# Side-chain swaps in a minibinder against a tetrapyrrole methylase domain-containing protein

The target was a bacterial tetrapyrrole methylase domain-containing protein.

Target sequence: MSKIGCGSLTVVGTGMRAVAQLTLEARGAIEECDRLFHVVQDGLSRRFLDEARPGAESLADSYARGKSRHASYAEMVERVLAPVRAGERVCLALYGHPGVFATAGHEAVRRARAEGYPATMLPGVSAADCLYADLGVDPGSRGCQSFEATDFLVRHRRFDPTCHLLLWQVGALGVEDFRPGDGWNPAALGVLGRELAATYGEEHEGVIYETPAYPIGEARRERVPLGALAGAEVTLATTLYVPPLPERELDAARLAELRATIPGDA

Starting minibinder sequence: SEEEAKRKRNMALQNVRLVVSIFKSPEEALEIVVIYLKEQKAEGVELIEEEKQEAAKMLEEKAKEKGSSLTYEYALEQIRKV

Here is the predicted structure of the unmutated complex.
Amino acid sequence: MSKIGCGSLTVVGTGMRAVAQLTLEARGAIEECDRLFHVVQDGLSRRFLDEARPGAESLADSYARGKSRHASYAEMVERVLAPVRAGERVCLALYGHPGVFATAGHEAVRRARAEGYPATMLPGVSAADCLYADLGVDPGSRGCQSFEATDFLVRHRRFDPTCHLLLWQVGALGVEDFRPGDGWNPAALGVLGRELAATYGEEHEGVIYETPAYPIGEARRERVPLGALAGAEVTLATTLYVPPLPERELDAARLAELRATIPGDA
Amino acid sequence: SEEEAKRKRNMALQNVRLVVSIFKSPEEALEIVVIYLKEQKAEGVELIEEEKQEAAKMLEEKAKEKGSSLTYEYALEQIRKV
Repeated sequence: MSKIGCGSLTVVGTGMRAVAQLTLEARGAIEECDRLFHVVQDGLSRRFLDEARPGAESLADSYARGKSRHASYAEMVERVLAPVRAGERVCLALYGHPGVFATAGHEAVRRARAEGYPATMLPGVSAADCLYADLGVDPGSRGCQSFEATDFLVRHRRFDPTCHLLLWQVGALGVEDFRPGDGWNPAALGVLGRELAATYGEEHEGVIYETPAYPIGEARRERVPLGALAGAEVTLATTLYVPPLPERELDAARLAELRATIPGDA
Repeated sequence: SEEEAKRKRNMALQNVRLVVSIFKSPEEALEIVVIYLKEQKAEGVELIEEEKQEAAKMLEEKAKEKGSSLTYEYALEQIRKV
């Protein structure tokens, strides 16, 4: 049973392109809440949110050099839940899609529900969604697999190289804390490049992809041979896209089996 | 190249138009426009005088719509200081 007169939590996404990718339902949640928290990448989004809800609070200061991302996320969740427990309608706005590389968003919803409060997550526009549009990639045409890049390497994630492959956070390979301005690790990119080249070949080109930060602008899309990946420049905003190898052959017997189940198709 | 520089300026001007359209307060929109243009200048993109005048006109039109006392001359002065 929901608590009478209790607070609530709605977690929303602001998309990747500042303001331009805010969904109508997310905007409604932001405008209707009693308390707004946000984690956004850019000053335009921050100022828009602050105008929409005067007194909005950034949670970006929960990150710190030397502080694990997990500790930062735990702090964010507690900061969000406090006003929920006090009976406020709380909105948490996260850049991109709030459920993508956003442990704090999922945990906030889970914790609020476990404590008996209404809580929901609304979808947003992720970097992958932007990538599909900017690179002309249909994830349904070949299948699509995505992994956080460090996890991909350290767990030797098995994948199908005939599908589209997205590797997230290549600018933070092996890094546990948030380090804005520190650049990237070329040696770690070299490890990633060698791992990928063993499957795809050294001449296979990946795409260094970054969404534009502002509503109107050009995405970064630079082709790099996997064997030369160590020399590429990346940022915390980079997604590495690896296009597929040649498509698998159709299993005609399985197709016939499936067609035999269709009523009236005999 | 000169065409690439013009294209980047056009995109910056379109972003200025968007900022002016989405914020309620003309004064706040001007502040944000100035901040945005400073960021663009740091990246090597600087509006030419005609584009600065166009941006100031957008802010004047919004000010008239909202009943603000923000003037074209003040907005242009702030944009020129970038």

All structures and binding effects described here were computed, not measured.

## Trial 1: L18F+E28I

The L18F+E28I variant was predicted to bind far more strongly than the starting design, which had no reliable placement on the target. Phe18, in the binder's first helix, rested against target Val19, Ala20 and Pro215, while Ile28, in the second, lay along target Arg47 and Glu51.

The ring plausibly filled a nonpolar patch better than leucine, and removing Glu28 may have relieved repulsion from target Glu51. Both swaps were kept, making this variant the incumbent, the design to beat.

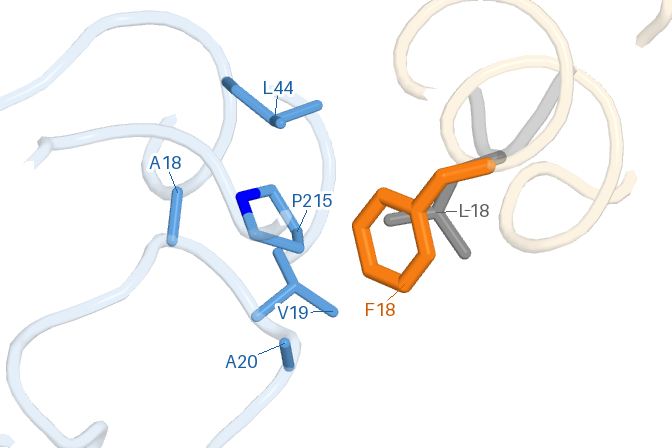
L18F near target Val19, Ala20 and Pro215, with the old side chain gray, the new one orange and target residues blue. The close-ups each come from a single predicted structure, whose polar contacts are dashed; the text follows the consensus of the predictions, so the two can differ.

## Trial 2: F18M+K24A

With F18M+K24A in place, the modelled binder fell far short of the incumbent and no longer docked convincingly. Flexible methionine replaced the ring facing target Val19, Ala20 and Pro215, and alanine removed the loop side chain that had leaned on target Glu51. Either loss of packing could have been responsible.

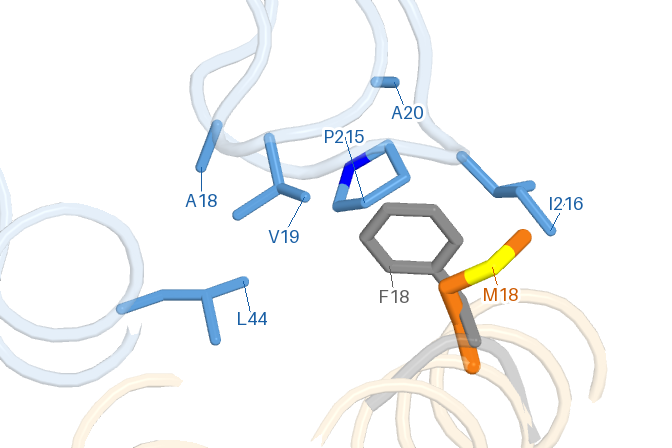
F18M beside target Val19, Ala20 and Pro215.

## Trial 3: R7E+N15S

R7E+N15S yielded a binder expected to grip far less firmly than the incumbent, with no dependable bound arrangement. In the first helix, Arg7 had formed a salt bridge with target Glu218, and Asn15 had nestled against target Tyr214 and Ile216, hydrogen-bonding to the latter's backbone. Glutamate probably set like charges together, and serine may have been too short for that bond.

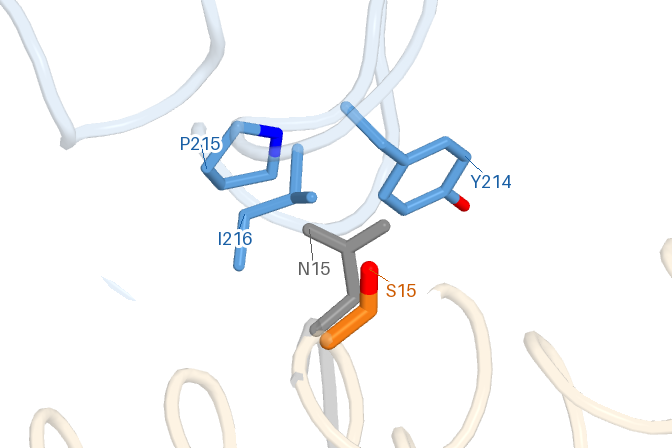
N15S beside target Tyr214, Pro215 and Ile216.

## Trial 4: M11G+I22L

Computed binding was weaker for M11G+I22L than for the incumbent. Met11, in the first helix, had covered target Ile216 and Gly217, whereas glycine only grazed Ile216. The binder also lost its Arg7 salt bridge and the contact between its Gln14 and target Ile216.

Leu22 kept isoleucine's target partners, Val19, Leu44 and Phe48. That made glycine, which also tends to loosen helices, the likelier cause, though neither swap was tested alone.

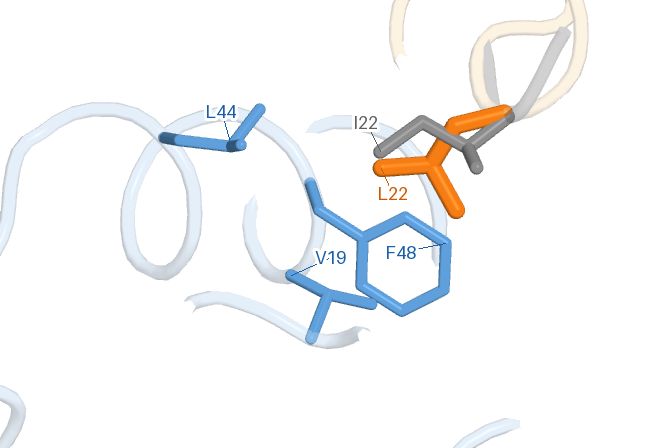
I22L among target Val19, Leu44 and Phe48.

## Trial 5: Y36S+E39I

Carrying Y36S+E39I, the binder was predicted to underperform the incumbent by a wide margin and could not be placed reliably. Both second-helix residues had engaged target Tyr214, Tyr36 by packing and Glu39 by a hydrogen bond. Serine offers little surface and an isoleucine side chain cannot hydrogen-bond, so both holds were presumably lost.

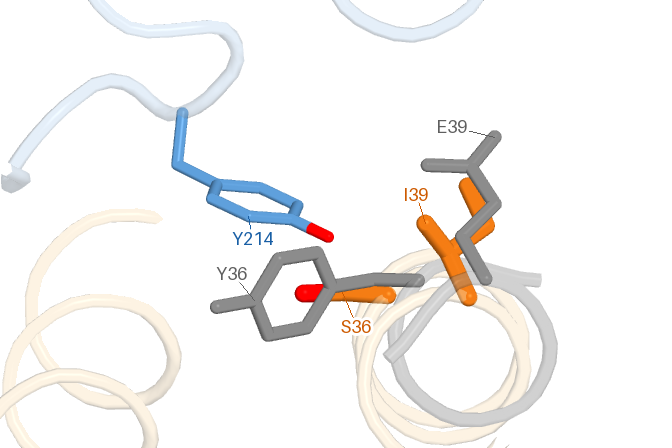
Y36S and E39I around target Tyr214.

## Trial 6: K24S+S25A

K24S+S25A gave a looser predicted grip than the incumbent's. Both loop positions still hydrogen-bonded to target Glu51 through their backbones, but the packing of Lys24 against it disappeared. Losing a positive charge near that acid may also have mattered, as may losing a serine suited to capping the next helix.

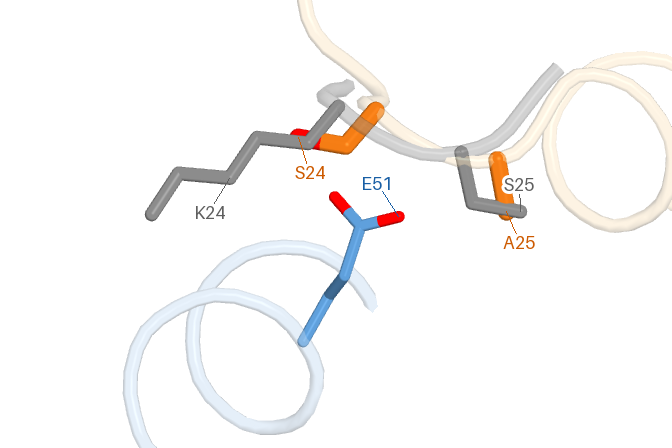
K24S and S25A next to target Glu51.

## Trial 7: R7K+I32D

The R7K+I32D variant was computed to bind more strongly than the incumbent and replaced it. In the second helix, Ile32 had simply rested on target Arg47. Asp32 added a salt bridge to that arginine and also met target Leu44.

Meanwhile, binder Lys7 only brushed target Glu218, and binder Ile28 left target Arg47. The new contacts at position 32 plausibly outweighed those losses.

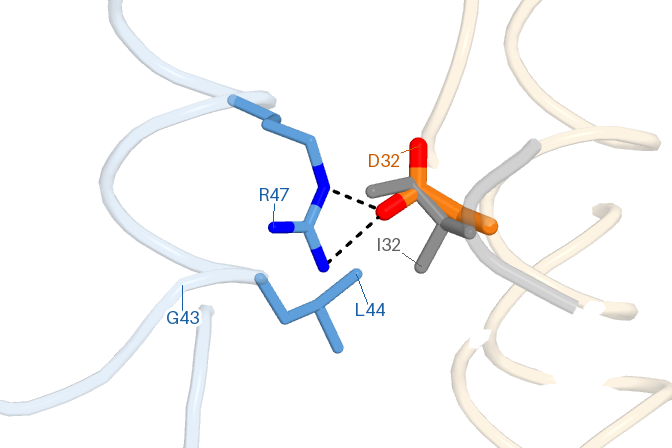
I32D near target Gly43, Leu44 and Arg47.

## Trial 8: V19I+D32Q

With V19I+D32Q, the modelled binder outbound the incumbent, and both swaps were carried forward. Ile19, in the first helix, met target Leu44 as valine had, but with an extra carbon. Gln32 gave up the salt bridge yet stayed against target Leu44 and Arg47, and binder Ile28 regained its contact with that arginine. Fuller packing here may have been worth more than the charge pair.

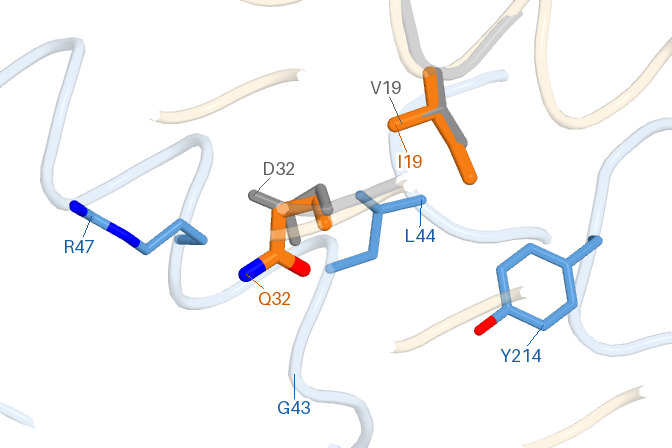
V19I and D32Q with target Leu44, Arg47 and Tyr214.

## Trial 9: N15W+K24N

N15W+K24N produced a binder expected to hold far less firmly than the incumbent. Trp15 spread over target Tyr214, Pro215 and Ile216 but lacked asparagine's bond to the target backbone. Asn24 kept only its own backbone bond to target Glu51.

Other contacts present in the incumbent vanished too: the Lys7 salt bridge to target Glu218, Gln14 packing against target Ile216, and the Glu39 bond to target Tyr214. The bulky indole may have pushed this target loop away.

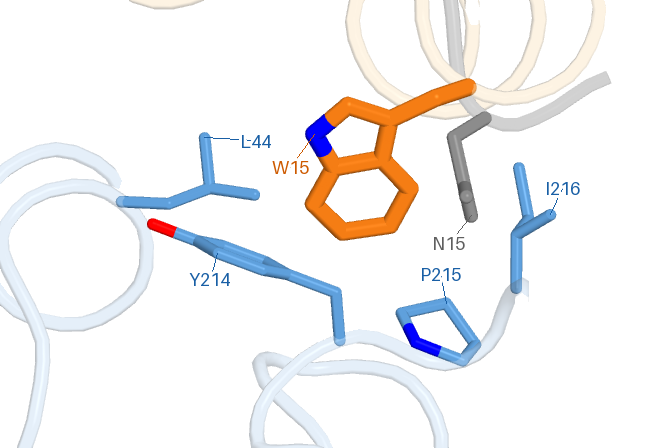
N15W against target Tyr214, Pro215 and Ile216.

## Trial 10: F18L+E39D

Predicted binding for F18L+E39D was weaker than the incumbent's. Leu18 reached target Pro215 but no longer Val19 or Ala20, and binder Asn15 slipped off target Tyr214. Asp39, although shorter than glutamate, preserved the hydrogen bond to that tyrosine, so the contacts pointed mainly to the missing ring.

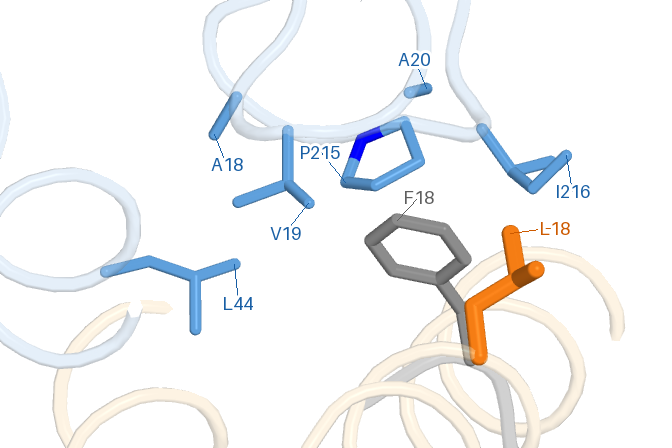
F18L near target Val19, Ala20 and Pro215.

## Trial 11: Q32D+E39F

With Q32D+E39F in place, the binder trailed the incumbent badly in the prediction. Asp32 restored the salt bridge to target Arg47, while binder Ile28 again lost touch with it. Phe39 gave up the hydrogen bond to target Tyr214 and found no lasting partner. Aspartate had featured in an earlier incumbent, so losing Glu39 plausibly explained much of the drop.

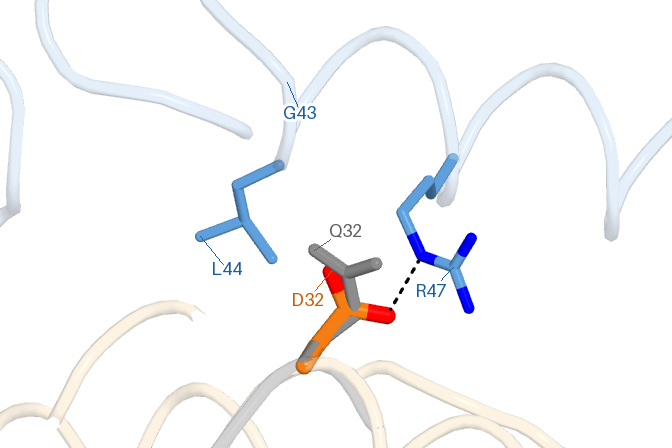
Q32D beside target Gly43, Leu44 and Arg47.

## Trial 12: F23M+Y36F

F23M+Y36F yielded a weaker computed grip than the incumbent's. From the binder's loop, Phe23 had spanned target Leu44, Arg47, Phe48 and Glu51, but methionine missed Leu44. Phe36 still lay against target Tyr214. A broad ring at position 23 probably covered the target helix better, although the missing hydroxyl at position 36 could have contributed.

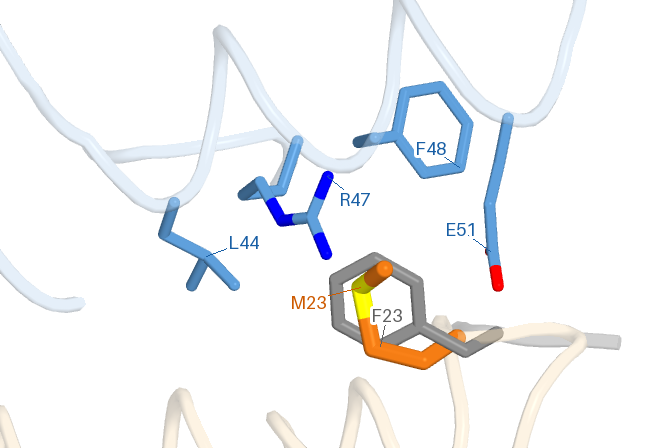
F23M facing target Leu44, Arg47, Phe48 and Glu51.

## Trial 13: K7R+S69G

The K7R+S69G variant was predicted to bind about as strongly as the incumbent, which stayed. Arginine paired with target Glu218 just as lysine had, suggesting that either positive side chain served. Binder position 69, in a loop, had no persistent target contact before or after.

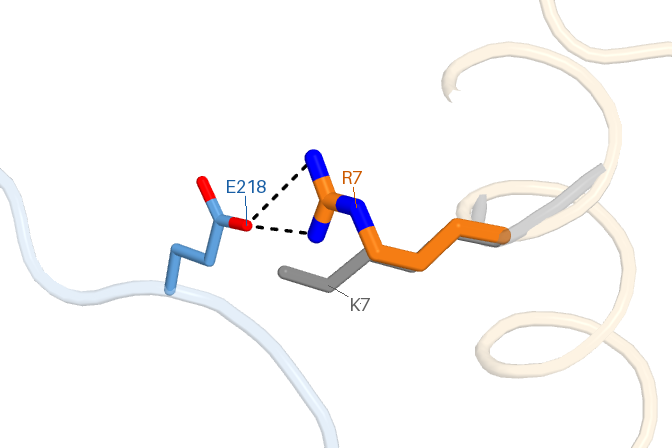
K7R opposite target Glu218.

## Trial 14: I19L+F23L

With I19L+F23L, the modelled binder underperformed the incumbent. Leu19 touched target Tyr214 as well as Leu44, and Leu23 kept all of phenylalanine's partners. Binder Lys24 and Gln32 even gained hydrogen bonds to the backbones of target Glu51 and Leu44, respectively, while binder Ile22 lost target Phe48. The contacts did not clearly explain the decline.

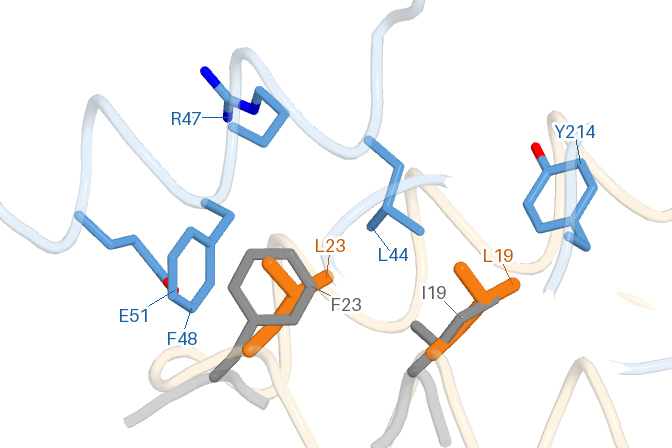
I19L and F23L with target Leu44, Arg47, Phe48, Glu51 and Tyr214.

## Trial 15: Q14I+Y36L

Q14I+Y36L gave a binder expected to grip less firmly than the incumbent. Ile14, in the first helix, still met target Ile216, and Leu36 still met target Tyr214. However, binder Lys7 lost its salt bridge and binder Ile22 parted from target Leu44. The branched replacements may have shifted how the helices sat.

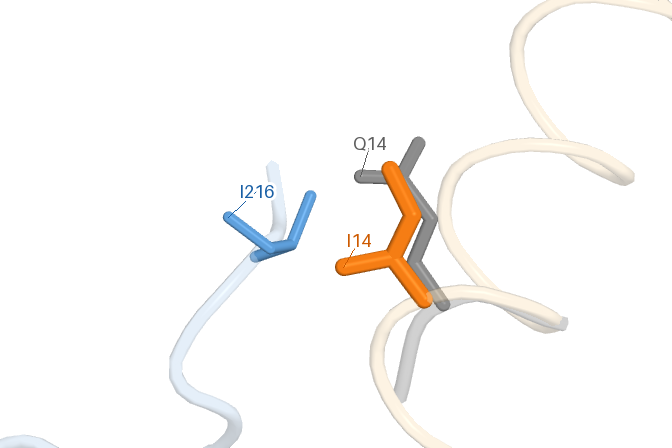
Q14I next to target Ile216.

## Trial 16: K7R+K57Q

Computed binding for K7R+K57Q roughly matched the incumbent's, and neither swap was kept. The salt bridge to target Glu218 again survived the exchange of positive residues. Position 57, in the binder's third helix, did not steadily engage the target as lysine or glutamine.

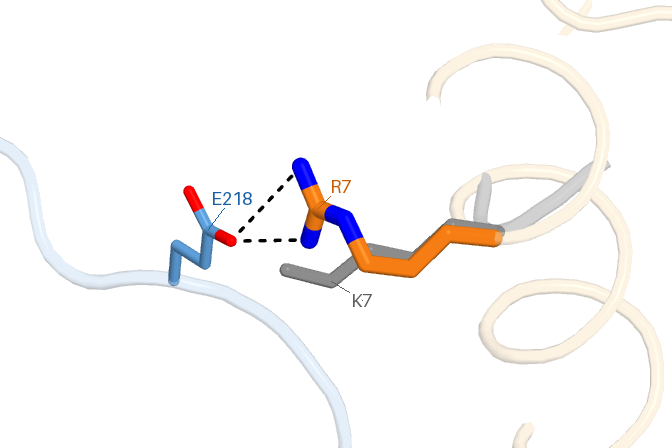
K7R beside target Glu218.

## The final design: R7K+L18F+V19I+E28I+I32Q

The best design overall came from trial 8. It had a confidently modelled interface and was predicted to bind far more strongly than the start.

Final sequence: SEEEAKKKRNMALQNVRFIVSIFKSPEIALEQVVIYLKEQKAEGVELIEEEKQEAAKMLEEKAKEKGSSLTYEYALEQIRKV

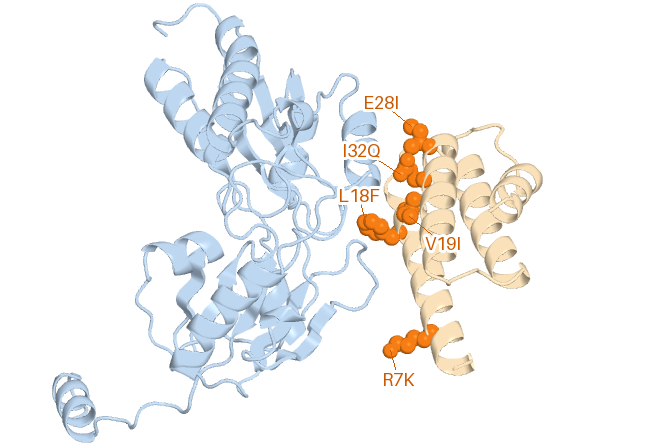
The final complex, with the target pale blue, the binder pale orange and side chains that differ from the start as orange spheres.

## What this target wants from a binder

Because swaps came in pairs, preferences at single positions remained inferences. At the nonpolar center, the predictions favored binder Phe18 over target Val19, Ala20 and Pro215, with binder Ile19, Ile22 and Phe23 covering the patch around target Leu44 and Phe48. Near target Arg47 and Glu51, they favored uncharged packing from binder Ile28 and Gln32, plus backbone hydrogen bonds from binder Lys24 and Ser25. Binder Glu31, never varied, supplied a salt bridge to target Arg47.

Along the target loop from Tyr214 to Glu218, the favored binder offered lysine or arginine at position 7, packing from Met11, Gln14 and Tyr36, a compact hydrogen-bonding Asn15, and an acid at position 39.

The predictions argued against reversing the charge at binder position 7, stripping side chains at 11 or 24, making 15 much larger or smaller, removing the rings at 18, 23 or 36, and making 39 nonpolar.